# Design review: a minibinder against PhoB

Target, from the gammaproteobacterial phosphate regulon transcriptional regulator PhoB: MILALHRVMTGDNPLDMGPTEFKLLHFFMTHPERVYSREQLLNHVWGTNVYVEDRTVDVHIRRLRKALEHSGHDRMVQTVRGTGYRFSTRF

Starting binder, 63 residues: QNEESNARLLFELSDFVLKKLAKENPKARRHYEKARKILKEAAKKSPEALIKAFTKVIKEIQQ

Predicted starting complex, target first:
Amino acid sequence: MILALHRVMTGDNPLDMGPTEFKLLHFFMTHPERVYSREQLLNHVWGTNVYVEDRTVDVHIRRLRKALEHSGHDRMVQTVRGTGYRFSTRF
Amino acid sequence: QNEESNARLLFELSDFVLKKLAKENPKARRHYEKARKILKEAAKKSPEALIKAFTKVIKEIQQ
Repeated sequence: MILALHRVMTGDNPLDMGPTEFKLLHFFMTHPERVYSREQLLNHVWGTNVYVEDRTVDVHIRRLRKALEHSGHDRMVQTVRGTGYRFSTRF
Repeated sequence: QNEESNARLLFELSDFVLKKLAKENPKARRHYEKARKILKEAAKKSPEALIKAFTKVIKEIQQ
């Protein structure tokens, strides 16, 4: 209930994004076109002193894509099979 | 065209990020309108120009 009210306060068609997803988006947009491994993303976004499983990155990528899906911006967040993830303006 | 629509999508996302920063950062708030205009002009050129302009704007705001 409180979370639903929070969403309403962010506008008509808001990007519903938690603080971790926002940090991830911010990182991607300032480092476009480069492929980052899960470990690299953990280090840059969560920090080097946080021991989190690699699959945690996958969870937050999925949440970021979902937050961007309504507007079509999710296509900019790309999976590079066997390597990691990339933010690209070419899709 | 693909490039034009990519520039438009990227601009909308860039504006979203600027708005969120402006809520939390007085310097970002003071410079929001100028930054948005710079990004809008860059978007007319290309997605590459826009992302370069975005990176510069963010760096300046966070100095």

The site combined helical target residues, including Phe22, Leu25, His26, Met29, Thr30, His73 and Met76, with Phe87 on a strand and the Thr89–Phe91 loop. The binder faced it with helices 1 and 3. Every structure and binding verdict here came from computation, not experiment.

Each step modified the reference, meaning the best design up to that point. Residues belong to the binder unless assigned to the target.

## Step 1

Isoleucine went in place of Leu13, which had packed against target Leu25, Met29, His73 and Phe87, and leucine in place of Ile58, which had touched target Thr30. Judged against the reference, the predicted hold was far looser, and no reliable pose emerged. Isoleucine branches next to the backbone and may have fitted poorly at 13, though neither change was isolated.

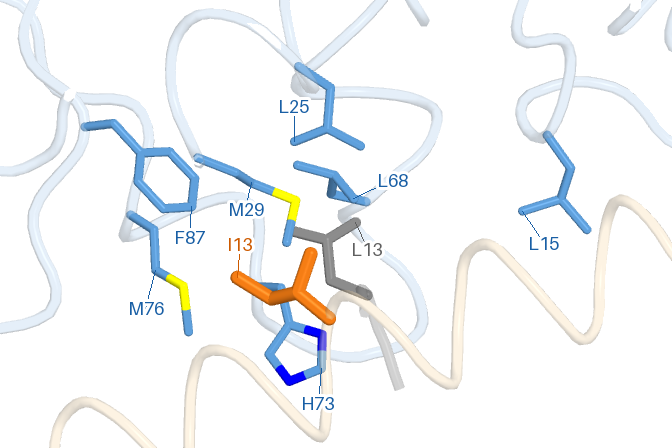
Isoleucine in place of Leu13 near target Leu25, Met29, His73 and Phe87, with the old side chain gray, the new one orange and target residues blue. In every panel, a dashed line is a polar contact in that particular model; the discussion ignores those that don't recur across predictions.

## Step 2

Valine went in place of Leu13, in that same cluster, and threonine in place of Phe54, which had rested on target Met29 and Thr30. With both present, the hold was expected to loosen sharply. The binder could not be placed with confidence, perhaps because both replacements removed hydrophobic bulk.

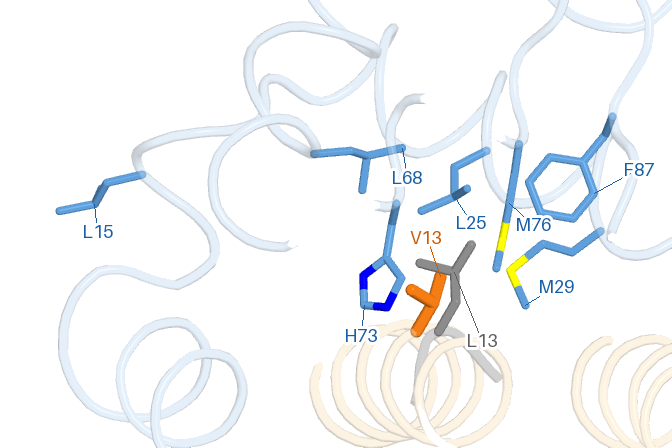
Valine in place of Leu13, near target Leu25, Met29, His73 and Phe87.

## Step 3

Glutamine went in place of Glu12, which had grazed target His73, and tryptophan in place of Phe16, which had packed against target Leu15, Met17, Phe22 and Leu25. The computed verdict was inconsequential, and the reference stayed. Gln12 packed on target His73, while Trp16 made a backbone hydrogen bond to target Asn13 and lay against target Asn13–Leu15, Ser71 and His73. The larger ring seemed to trade one patch for another.

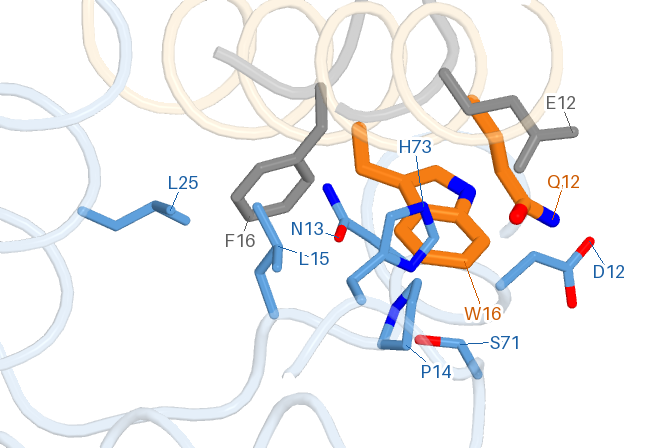
Tryptophan in place of Phe16 and glutamine in place of Glu12, near target Asn13, Pro14, Leu15 and His73.

## Step 4

Methionine went in place of Leu10, which had touched target Met76, Phe87 and Thr89, and glutamate in place of Ser14, which had brushed target Met29. The modelled hold was much weaker than the reference's, with no dependable pose. A charge beside the nonpolar patch could have been costly, as could methionine's flexibility.

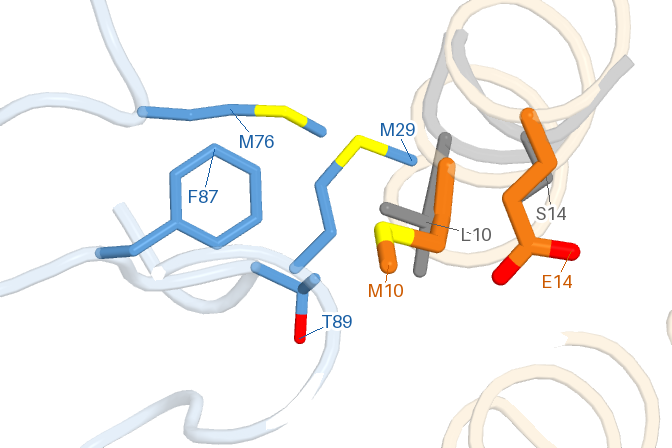
Methionine in place of Leu10 and glutamate in place of Ser14, near target Met29, Met76, Phe87 and Thr89.

## Step 5

Lysine went in place of Leu9, which had met target His73 through packing and a backbone hydrogen bond, and tryptophan in place of the neighboring Leu13. Together they were predicted to loosen the hold greatly, and the pose became uncertain. Added charge at 9 and crowding at 13 were both plausible causes.

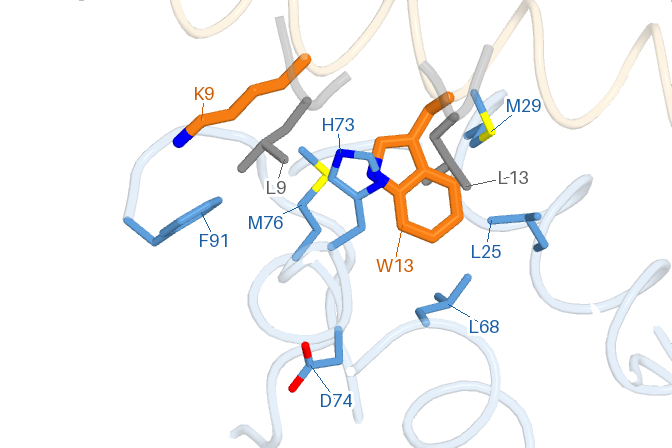
Lysine in place of Leu9 and tryptophan in place of Leu13, near target Leu25, Met29, His73 and Phe91.

## Step 6

Asparagine went in place of both Glu12, at the edge of target His73, and Glu48, which had formed a salt bridge with target Arg90. The computed verdict was strongly detrimental, with no trustworthy pose. Losing the salt bridge may have mattered, but so may asparagine's poor tendency to form helices.

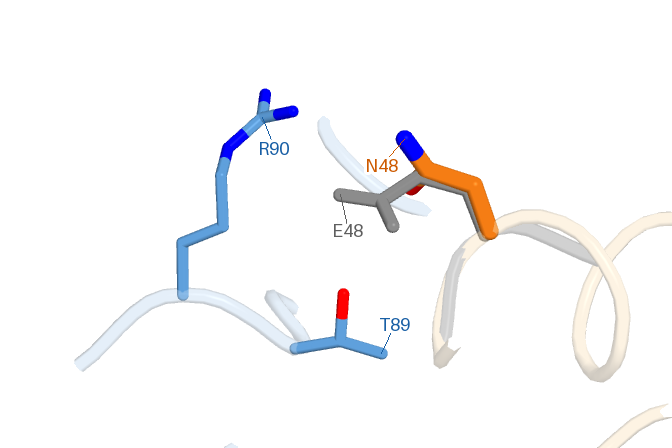
Asparagine in place of Glu48, laid onto the earlier pose beside target Thr89 and Arg90.

## Step 7

Arginine went in place of both Asn6 and Lys19. Asn6 had hydrogen-bonded to the backbone of target Thr89 and packed on target Phe91; Lys19 had no steady contact. The predicted hold was far firmer, and this variant became the reference.

Arg6 kept both interactions, and Arg19 remained free. Glu48 gained a hydrogen bond to target Thr89, while Leu10 lost contact with that residue. Arginine may have suited the helix and the aromatic ring better than asparagine, but these small shifts did not explain so large a gain or assign it to either replacement.

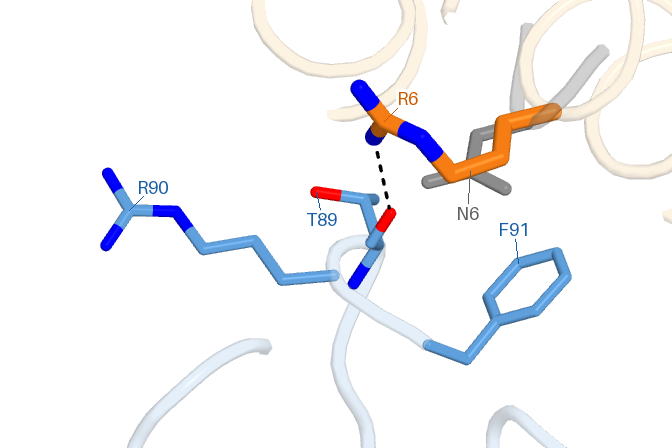
Arginine in place of Asn6, beside target Thr89, Arg90 and Phe91.

## Step 8

Leucine went in place of Arg8, which had no steady target contact. The hold was expected to stay about the same, and the reference was kept. Leu8 only skimmed target Leu5, probably too peripheral a contact to matter.

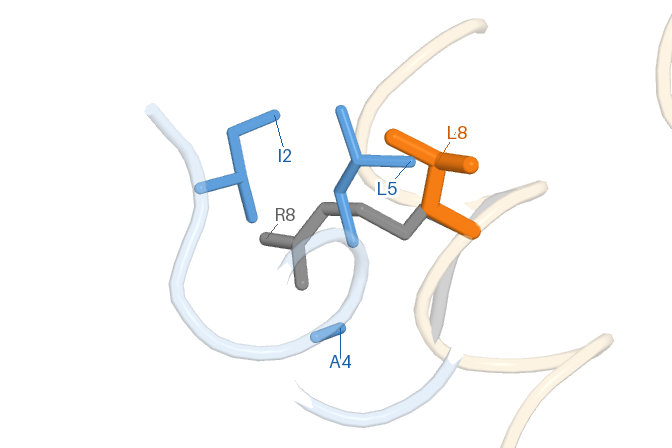
Leucine in place of Arg8 near target Ile2, Ala4 and Leu5, with the old binder laid onto the new pose.

## Step 9

Histidine went in place of Leu21, which had packed on target Phe22 and His26, and leucine in place of Ile51, which had touched target Met29, Pro32 and Thr89. The computed verdict was detrimental. Leu51 kept its partners and added target Phe87, but His21 lost target Phe22, and Gln62 lost its hydrogen bond to target His26. Those losses may have outweighed the extra packing.

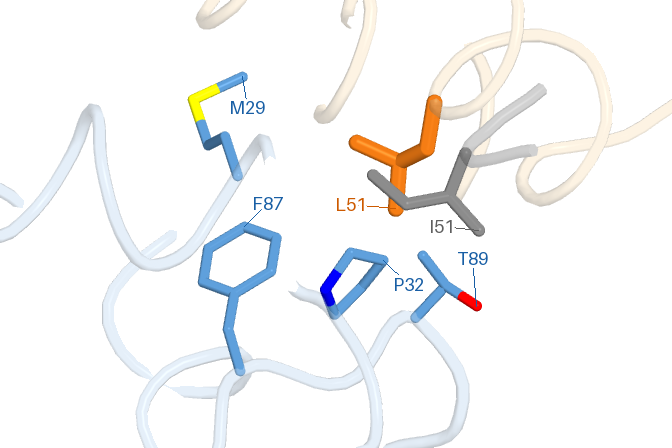
Leucine in place of Ile51, near target Met29, Pro32, Phe87 and Thr89.

## Step 10

Tryptophan alone went in place of Leu13, amid target Leu25, Met29, His73 and Phe87. Against the reference, the predicted hold was far looser, and no convincing pose remained. This replacement was enough by itself. Together with the isoleucine and valine variants, it suggested a pocket selective for leucine's size and shape.

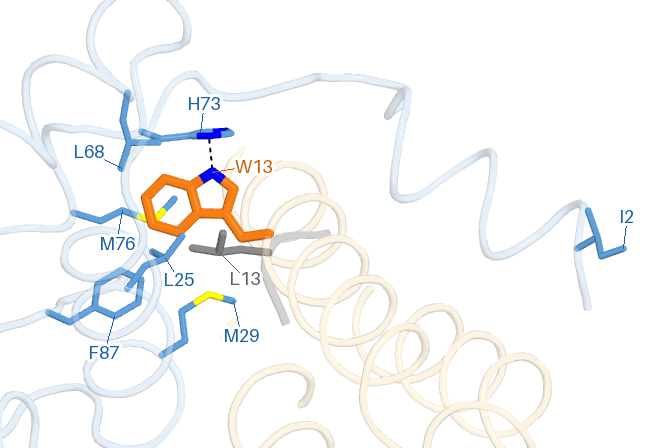
Tryptophan in place of Leu13, near target Leu25, Met29, His73 and Phe87.

## Step 11

Serine went in place of Arg8, which lacked a steady contact, and leucine in place of Ile58, on target Thr30. The pair was expected to loosen the hold. Ser8 remained free, and Leu58 added target His26, so the contacts did not explain the decline. Serine may have destabilized helix 1. A pose survived with Leu58 here, hinting that Ile13 had been the larger problem in step 1.

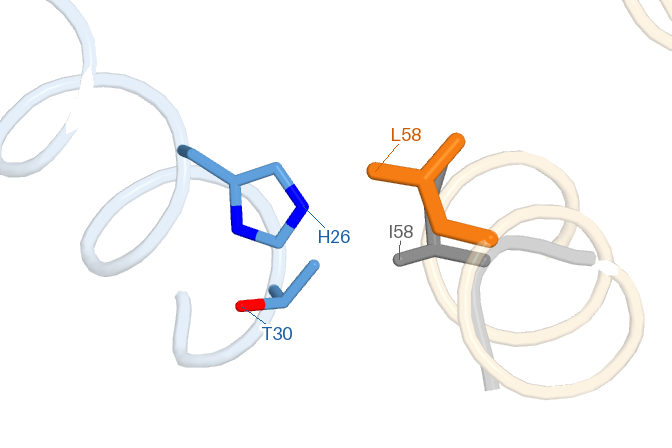
Leucine in place of Ile58, beside target His26 and Thr30.

## Step 12

Aspartate went in place of Phe54, which had packed on target Met29. The computed verdict was severely detrimental, and the pose was unresolved. As with threonine earlier, a small polar side chain probably could not replace the ring's nonpolar packing.

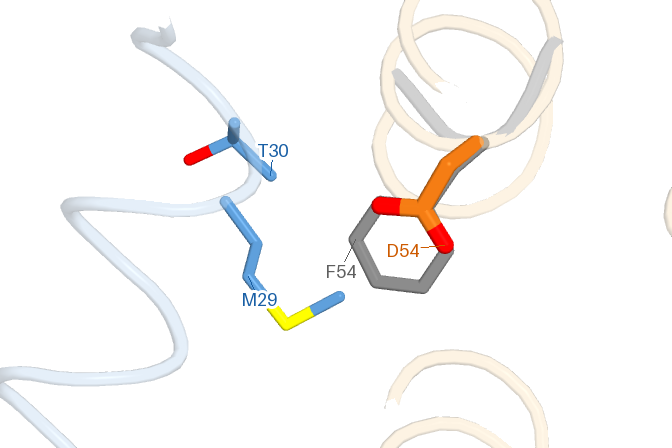
Aspartate in place of Phe54, laid onto the earlier pose beside target Met29 and Thr30.

## Step 13

Glutamine went in place of Leu9, which had touched target His73 and Phe91, and lysine in place of Ile51, on target Met29, Pro32 and Thr89. The modelled hold fell far below the reference's, without a credible pose. Both replacements put polar groups into packing positions, and either could have been responsible.

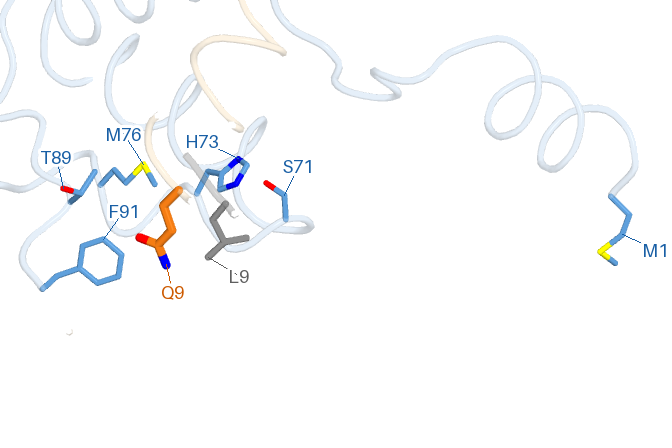
Glutamine in place of Leu9, near target His73, Met76 and Phe91.

## Step 14

Tryptophan went in place of Arg6, which had engaged target Thr89 and Phe91, and aspartate in place of Leu10, on target Met76 and Phe87. With both present, the hold was predicted to loosen drastically, and placement was unreliable. Burying a carboxylate at 10 was a likely penalty, though tryptophan's bulk may have contributed.

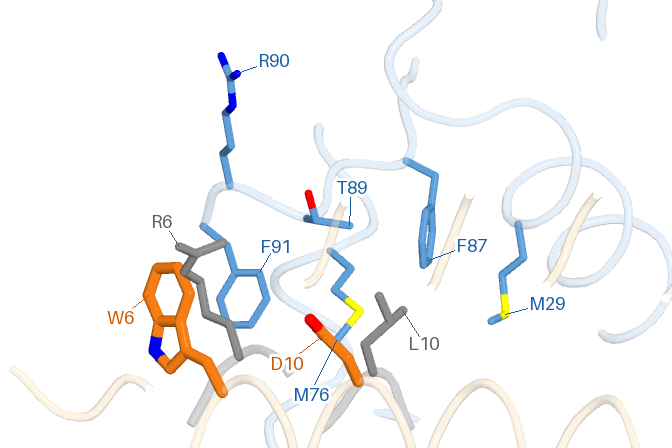
Tryptophan in place of Arg6 and aspartate in place of Leu10, laid onto the earlier pose near target Met76, Phe87, Thr89 and Phe91.

## Step 15

Glutamate went in place of Gln62, which had hydrogen-bonded to target His26. The computed verdict was beneficial, and the variant became the reference. Glu62 kept the bond, and Glu12 gained packing on target His73. A carboxylate may have made a stronger partner for histidine, especially if the ring was protonated.

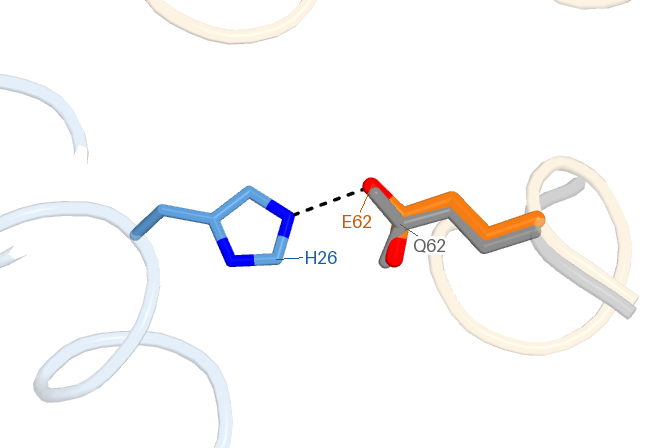
Glutamate in place of Gln62, beside target His26.

## Step 16

Asparagine went in place of both Arg6, on target Thr89 and Phe91, and Pro47, which had also touched target Thr89. The predicted hold was much looser than the reference's. Both asparagines still packed, but position 6 lost its hydrogen bond, Leu9 left target Phe91, and Glu12 left target His73. This was consistent with arginine helping to seat helix 1, although the loss of proline confounded the comparison.

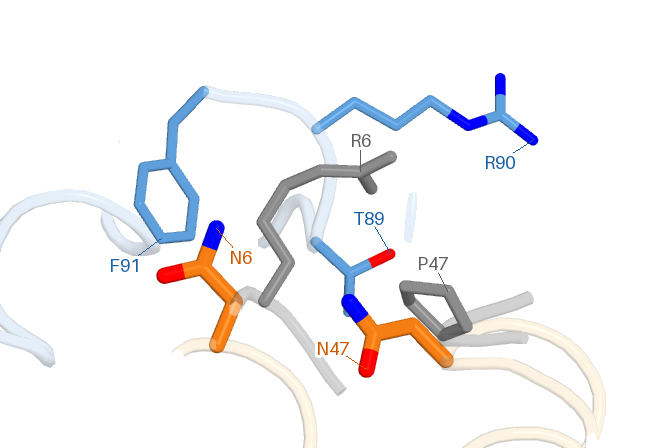
Asparagine in place of Arg6 and Pro47, near target Thr89, Arg90 and Phe91.

## Step 17

Valine went in place of both Leu21, on target Phe22 and His26, and Thr55, which had touched target Thr30 and hydrogen-bonded to the backbone of target Met29. The hold was expected to change little, and the reference stayed. Val21 scarcely reached its partners, while Val55 lost the hydrogen bond but added packing on target Pro32. Gains and losses may have balanced.

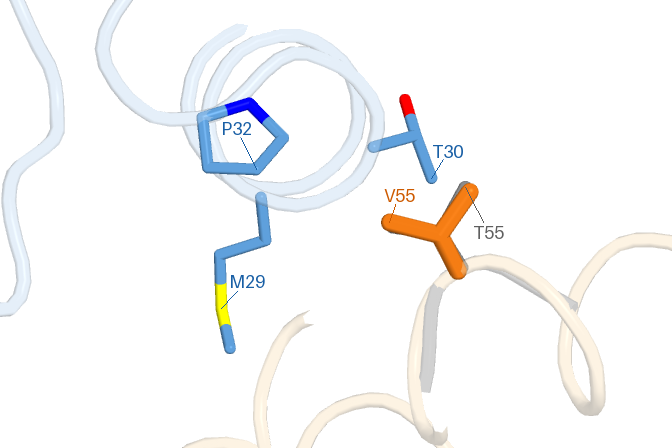
Valine in place of Thr55, near target Met29, Thr30 and Pro32.

## The resulting design

The best design came from step 15: QNEESRARLLFELSDFVLRKLAKENPKARRHYEKARKILKEAAKKSPEALIKAFTKVIKEIEQ

It carried Arg6, Arg19 and Glu62 and was predicted to bind far better than the start, with a confidently modelled interface in which Arg19 touched target Met1.

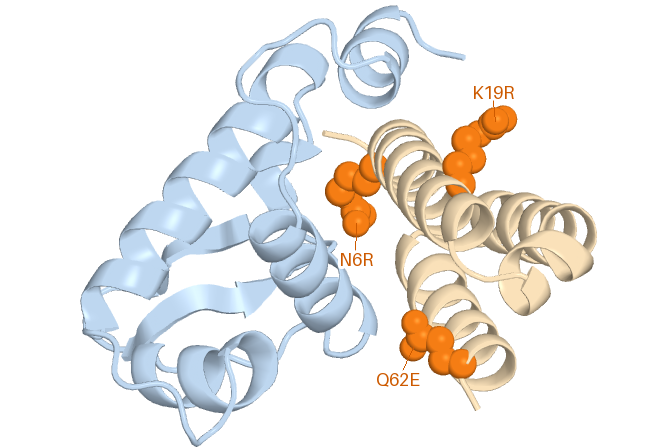
The final complex, with the target pale blue, the binder pale orange and side chains that differ from the start as orange spheres.

## What the target wants

The predictions favored a hydrophobic core, most clearly Leu13 against target Leu25, Met29, His73 and Phe87, and Phe54 against target Met29. Paired replacements also supported keeping Leu9, Leu10 and Ile51 nonpolar. An aromatic at 16 and a nonpolar residue at 21 appeared to suit the surrounding surface.

At the rim, the predictions favored Glu62 facing target His26 and Arg6 against the target's Thr89–Phe91 loop, the latter introduced together with Arg19. They argued against resizing or rebranching Leu13, placing polar groups in the core, and putting asparagine at both 12 and 48. Extra contacts alone did not ensure a firmer predicted hold.